Side-chain swaps in a minibinder for a STAS domain protein

The target is a STAS domain-containing protein from Noviherbaspirillum, or possibly one domain of it: MFRPAFSLTVGNARAVLVAGLDAIARGQTDIDLSGLATVDSAAVATMVSWQRAARSAGKTLTFTGVAPNLHSLIELYGAADLLQVDAHHGHHRAELAGHPQH

The starting design is a 94-residue minibinder: SYIEKEIEALKKMSPEEKKNYLKLLLELAEEGEDDISEEELKEIIKKYVKEGKIPFFHFFLPQVLWAYADKKGYDPNEFIEKIRKEIFKELAKQ

Here is the predicted structure of the unmutated complex.
């Protein structure tokens, strides 16, 4: 499972993009964003690039651990449908009912 | 916090401006080399400013320029001011 840590911002987006593209090429379909303490709009750009790459390979990515502020950025850019993330999925809710993690 | 300021700034931008800024960030993230020249960076920024009819992204462009300056070891404040002036002059010629 690919889980970038610390930050995904303008300053490091290319390095994180490349790491995620490598994980996707190795067949990973889950990206866990819960380790990111700092994000900006480059995080949305990176996620869009990852999803495009996955779709080119006939795959669909699942993004987990999307913090509320990153979720707000995704909504403001209108990328929620492409990334398969909406305002109601910013944290674990009823659609994960088969997986209560508490 | 910085991300909250970014969210507030985005709320003030038109849908077209937000789309154009995201396109700029996608292009910069997808560059295959660490060493795009200052001239290449300026041309990319000018392209998006002119095509989107966006005056400078004051809040967002400084971040992009800051990251570039930091990677190159430049003083970020001096670099940002230099590049903003150069882009402004070049856009004024057209």
């Amino acid at each position: 499972m690919f889980r970038p840590a610390f930050s995904l911002t303008v300053g490091n987006a290319r390095a994180v993009l490349v790491a995620g593209l490598d994980a996707i090429a190795r067949g990973q379909t889950d990206i866990d964003l819960s380790g990111l303490a700092t994000v900006d709009s480059a995080a949305v750009a990176t996620m869009v690039s990852w999803q495009r790459a996955a779709r080119s390979a006939g795959k669909t990515l699942t993004f987990t651990g999307v913090a509320p502020n990153l979720h707000s950025l995704i909504e403001l850019y209108g990328a929620a449908d492409l990334l398969q993330v909406d305002a109601h999925h910013g944290h674990h809710r009823a659609e994960l009912a088969g997986h209560p993690q508490h | 916090s910085y991300i909250e300021k970014e969210i507030e700034a985005l709320k003030k931008m038109s849908p077209e401006e937000k789309k154009n800024y995201l396109k700029l960030l996608l292009e910069l993230a997808e560059e295959g080399e660490d060493d795009i020249s200052e001239e290449e960076l300026k041309e990319i920024i000018k392209k998006y400013v002119k095509e989107g009819k966006i005056p400078f992204f004051h809040f967002f462009l400084p971040q992009v320029l800051w990251a570039y300056a930091d990677k190159k070891g430049y003083d970020p404040n001096e670099f940002i001011e230099k590049i903003r002036k150069e882009i402004f002059k070049e856009l004024a010629k057209q």

The target site is largely helical. The binder's first helix lies along target Val39 to Ser41 and Asn69 to Tyr77, its second crosses Ser41 to Ser49 and reaches Leu76 and Tyr77, and its fourth approaches Val10 and Arg14. All structures and binding effects here come from prediction, not laboratory measurement. Each candidate is built on the best design so far, the baseline, and compared with it.

The first candidate swaps binder isoleucine 3 to lysine and glutamate 31 to glutamine. The predicted consequence is weaker binding. In the first helix, Ile3 rests against target Val39, Asn69 and Leu73, whereas lysine only grazes Val39. Position 31 loses a faint contact with target Arg14. A charge probably suits the greasy patch poorly, though the two swaps cannot be separated. Both are dropped.

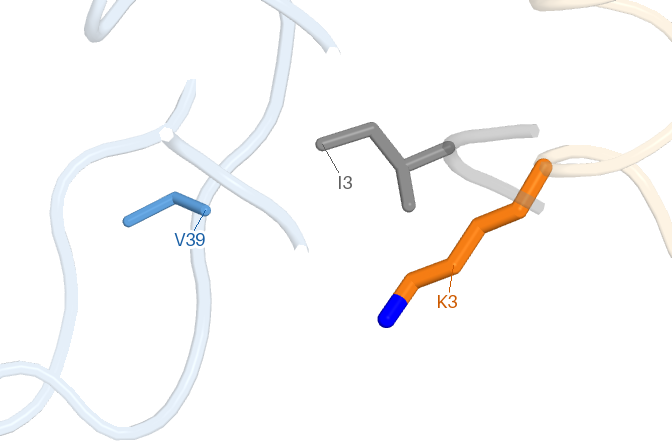
Isoleucine 3 to lysine near target Val39, with the old side chain gray, the new one orange and target residues blue. In every panel, a dashed line is a polar contact in that particular model; a bond that most other predictions lack is treated as absent in the text.

When isoleucine 7 is swapped to methionine, the modelled complex is about as tight as before. Both side chains reach from the first helix to target Asn69, Ser72, Leu73 and Leu76, suggesting that either hydrophobic shape fits. The baseline keeps isoleucine.

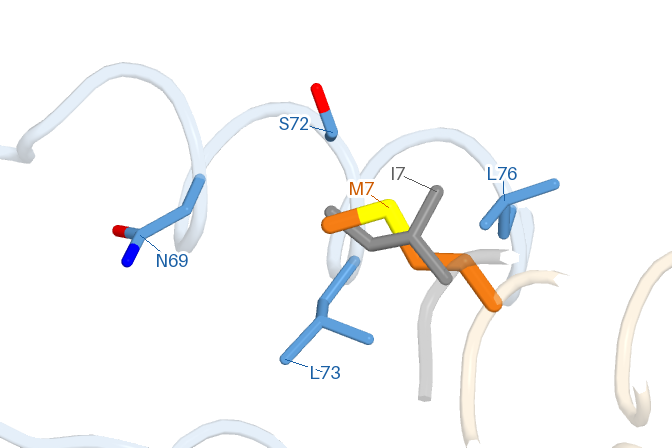
Isoleucine 7 to methionine, with target Asn69, Ser72, Leu73 and Leu76.

In terms of predicted binding, isoleucine 3 to valine is an improvement. Valine gives up packing against target Val39 but holds Asn69 and Leu73, and binder Ala29 gains a backbone hydrogen bond with target Arg14. The smaller nonpolar group may let the binder settle more comfortably. Val3 joins the baseline.

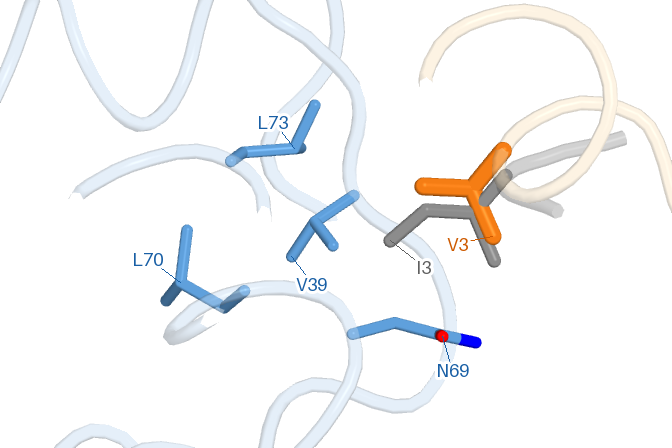
Isoleucine 3 to valine, with target Val39, Asn69, Leu70 and Leu73.

Swapping tyrosine 2 to serine and leucine 10 to serine makes the binder's expected grip far worse. Tyr2 only brushes target Asp40, while Leu10 nestles against target Leu76 and Tyr77. With the serines, the binder cannot be placed reliably. Losing leucine's hydrophobic contact is a plausible cause, but neither swap is tested alone, and neither is kept.

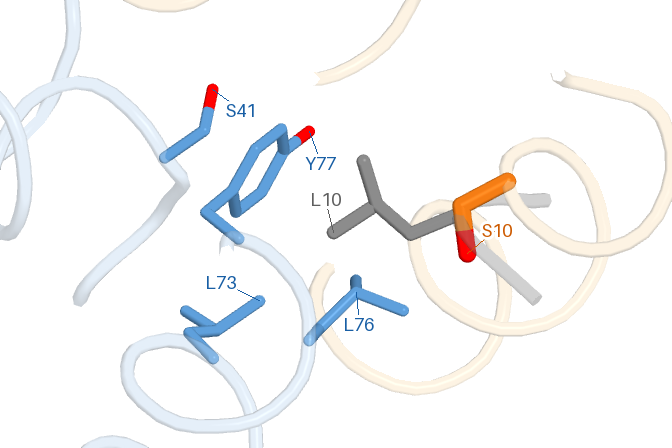
Leucine 10 to serine, with target Ser41, Leu73, Leu76 and Tyr77.

If glycine 32 is swapped to tryptophan, binding is predicted to weaken. This loop glycine makes a backbone hydrogen bond with target Arg14. Tryptophan leans on target Gly11 instead, and binder Ala29 and Glu30 lose their respective hydrogen bonds with target Arg14 and Ser49. The loop may need glycine's small size or flexibility, and Gly32 stays.

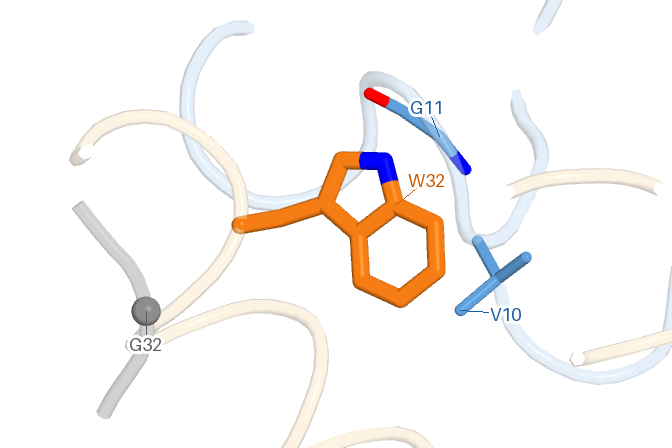
Glycine 32 to tryptophan, with target Val10 and Gly11.

The candidate with glutamate 6 to asparagine and glycine 32 to tyrosine is computed to bind less strongly than the baseline. Glu6, in the first helix, hydrogen-bonds to the backbone and side chain of target Ser41, while the shorter asparagine finds no lasting partner. Tyr32 trades the bond with target Arg14 for contact with Val10 and Gly11. The binder shifts, pulling its Val3 off target Asn69 and Leu73. Either swap could be responsible, and both are dropped.

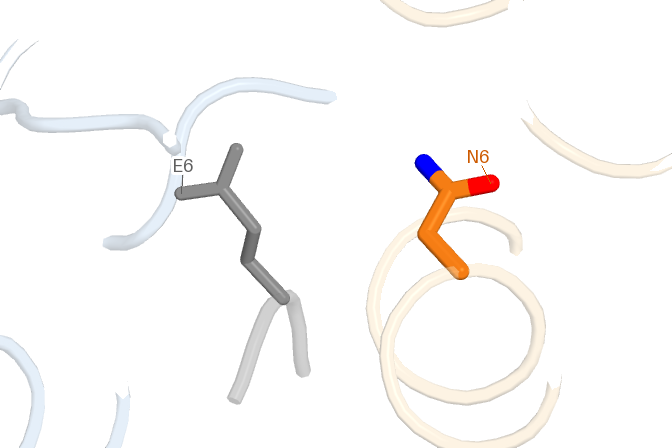
Glutamate 6 to asparagine, with no target residue near enough to draw.

For lysine 71 to glutamate, the predicted consequence is roughly preserved binding. In the fourth helix, lysine skims target Gly11, whereas glutamate hydrogen-bonds to target Ser7 and Thr9 and touches Gly11 and Asn12. Losses elsewhere, including binder Leu26 against target Ser49, may offset the gains. Lys71 stays.

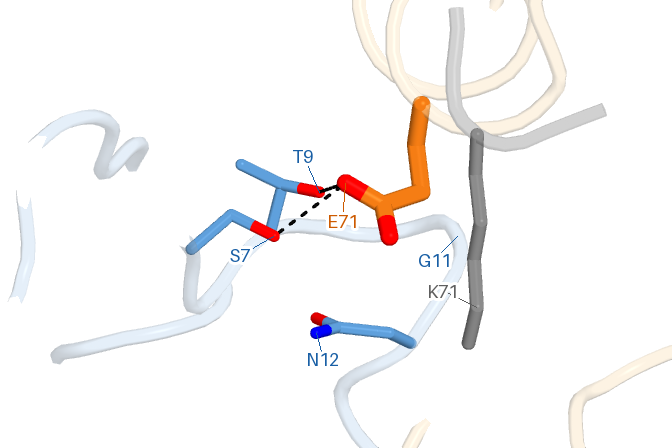
Lysine 71 to glutamate, with target Ser7, Thr9, Gly11 and Asn12.

When glutamate 31 is swapped to lysine, the modelled complex is tighter. Neither residue holds a contact with the target from this spot in the second helix, and binder Ala29 even loses its bond with target Arg14, so the contacts do not explain the gain. Lys31 enters the baseline.

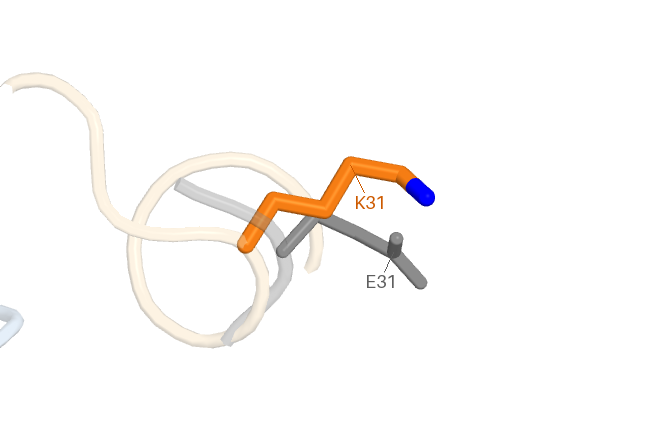
Glutamate 31 to lysine, with no target residue near enough to draw.

For predicted binding, alanine 67 to valine is neither a gain nor a loss. Both residues meet target Val10 from the fourth helix, and the added bulk finds no new partner. Alanine remains.

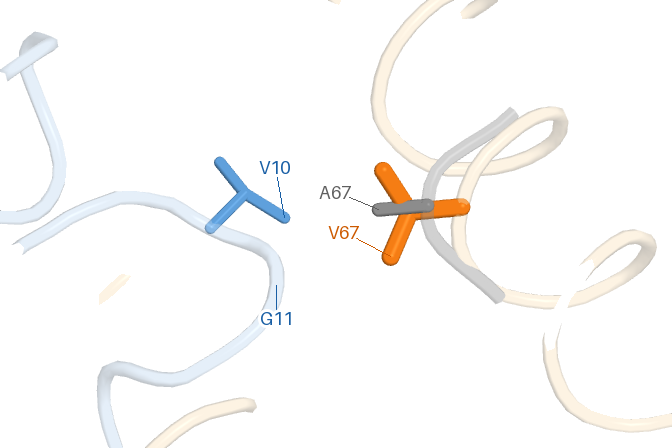
Alanine 67 to valine, with target Val10 and Gly11.

Swapping leucine 25 to proline makes computed binding far worse. Leu25 lies against target Ser41, and with proline no dependable arrangement of the complex emerges. Proline lacks the backbone hydrogen that a helix uses for bonding, so it probably distorts the second helix. Leucine stays.

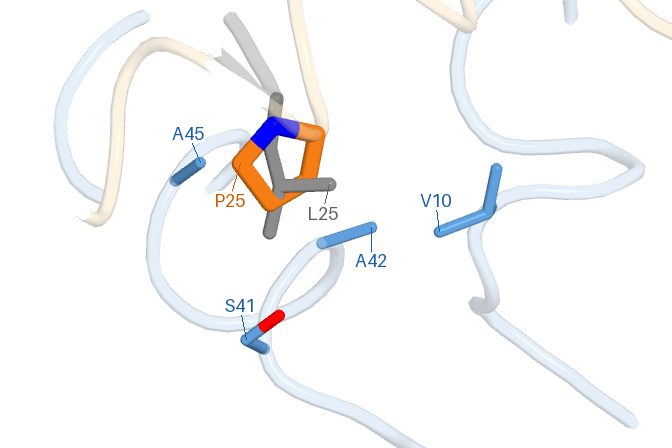
Leucine 25 to proline, with target Val10, Ser41, Ala42 and Ala45.

If glutamate 4 goes to asparagine and leucine 25 to phenylalanine, binding is expected to stay about the same. Position 4 loses a glancing contact with target Asn69. Phe25 keeps target Ser41 and adds Val10 and Ala42, so there seems to be room for a ring. Neither swap is carried forward.

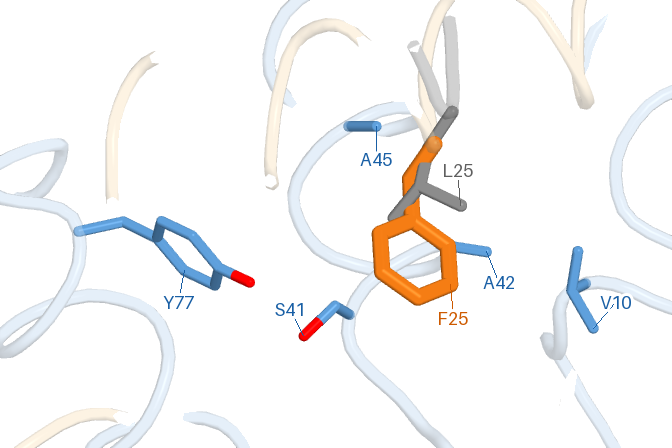
Leucine 25 to phenylalanine, with target Val10, Ser41, Ala42, Ala45 and Tyr77.

The candidate with glutamate 6 to histidine and alanine 29 to tyrosine is predicted to bind about as strongly as the baseline. His6 preserves the hydrogen bonds with target Ser41 without putting a negative charge beside Asp40. Where alanine makes only light contact, Tyr29 settles on target Ala13, Ala42 and Ala45 and forms a backbone hydrogen bond with Arg14. However, binder Val3 leaves target Leu73, and binder Lys18 loses its hydrogen bond to target Leu76. These effects may cancel, and the baseline stands.

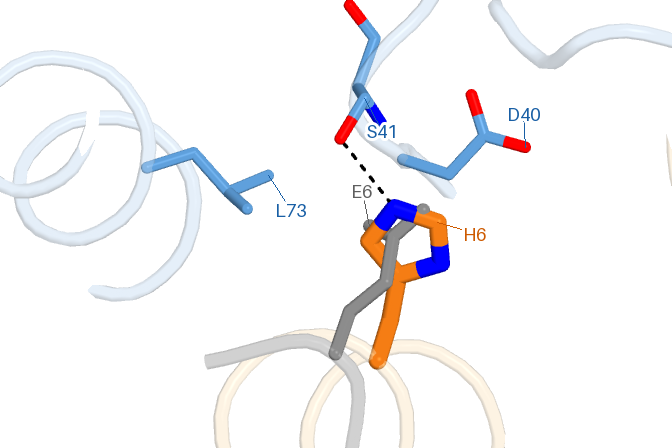
Glutamate 6 to histidine, with target Asp40, Ser41 and Leu73.

Next come glutamate 33 to leucine and glutamine 63 to asparagine, and the predicted consequence is stronger binding. Both old residues merely graze target Val10. Leu33 now packs against it from the loop, a natural hydrophobic pairing, while Asn63 in the fourth helix hydrogen-bonds to target Asp40. Either could supply the gain, and both join the baseline.

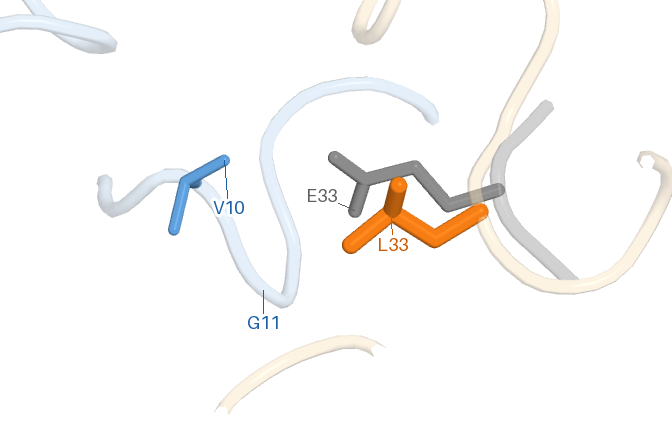
Glutamate 33 to leucine, with target Val10 and Gly11.

When leucine 33 is swapped to histidine, the modelled complex is weaker. The more polar ring hardly reaches target Val10, and binder Lys71 slips off target Gly11. This single swap suggests that leucine's hydrophobic contact matters in its own right, and Leu33 stays.

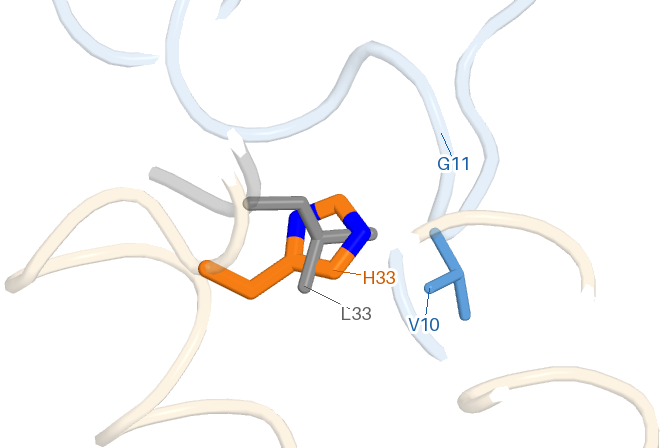
Leucine 33 to histidine, with target Val10 and Gly11.

In predicted binding, glutamate 30 to aspartate is no real step forward or back. Both acids make a backbone hydrogen bond with target Arg14 from the second helix, which may be why side-chain length matters little. Glutamate remains.

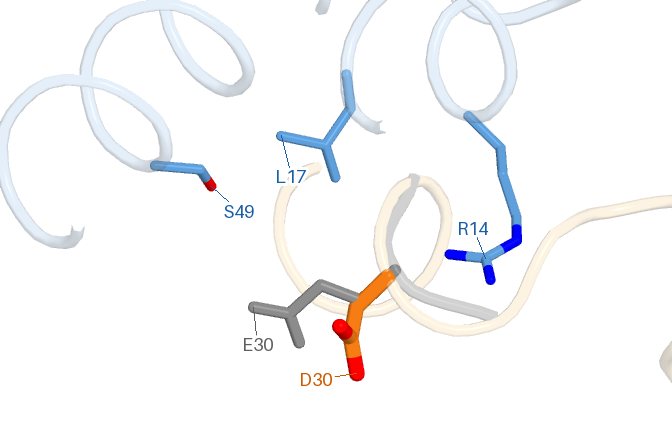
Glutamate 30 to aspartate, with target Arg14, Leu17 and Ser49.

Swapping leucine 26 to isoleucine and phenylalanine 59 to valine makes computed binding better. In the second helix, position 26 keeps target Ala45 and exchanges polar Ser49 for nonpolar Val48, plausibly a better match. Position 59, in the fourth helix, has no persistent target contact either way, but could act through the binder's fold, so the credit cannot be assigned. Both swaps are kept.

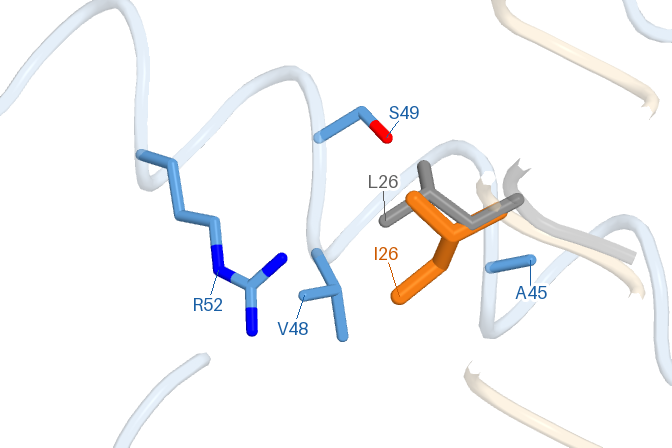
Leucine 26 to isoleucine, with target Ala45, Val48, Ser49 and Arg52.

That candidate is the best overall, with a confidently modelled interface and far better predicted binding than the start. It carries Val3, Ile26, Lys31, Leu33, Val59 and Asn63: SYVEKEIEALKKMSPEEKKNYLKLLIELAEKGLDDISEEELKEIIKKYVKEGKIPFFHVFLPNVLWAYADKKGYDPNEFIEKIRKEIFKELAKQ

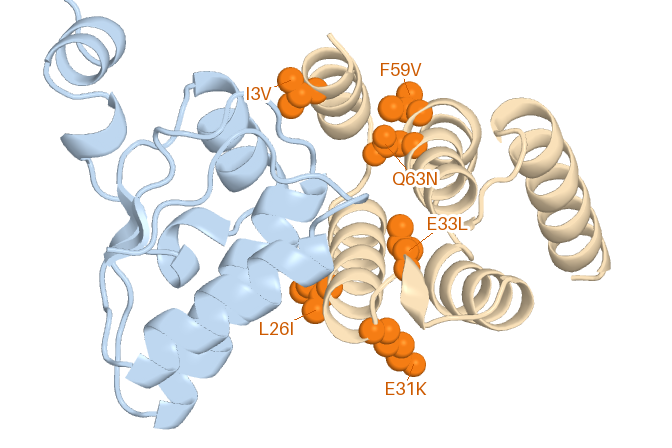
The final complex, with the target pale blue, the binder pale orange and the side chains that differ from the start as orange spheres.

The predictions favor nonpolar side chains over the target patch around Leu73, Leu76 and Tyr77: valine at binder position 3, isoleucine or methionine at 7, and leucine at 10 and 22, with Lys18 bonding to the target backbone alongside. Binder Ile26 extends this surface to target Ala45 and Val48, position 25 accepts leucine or phenylalanine, and leucine at 33 covers target Val10.

On the polar side, the favored designs bond to target Ser41 through glutamate at binder position 6, where histidine also appears tolerable, and to target Asp40 through binder Asn63. Lysine is preferred to glutamate at 31, for unclear reasons. The predictions argue against proline at 25, bulky rings in place of Gly32 and histidine at 33. Less certainly, since these come from paired swaps, they also disfavor lysine at 3, asparagine at 6 and serine at 10.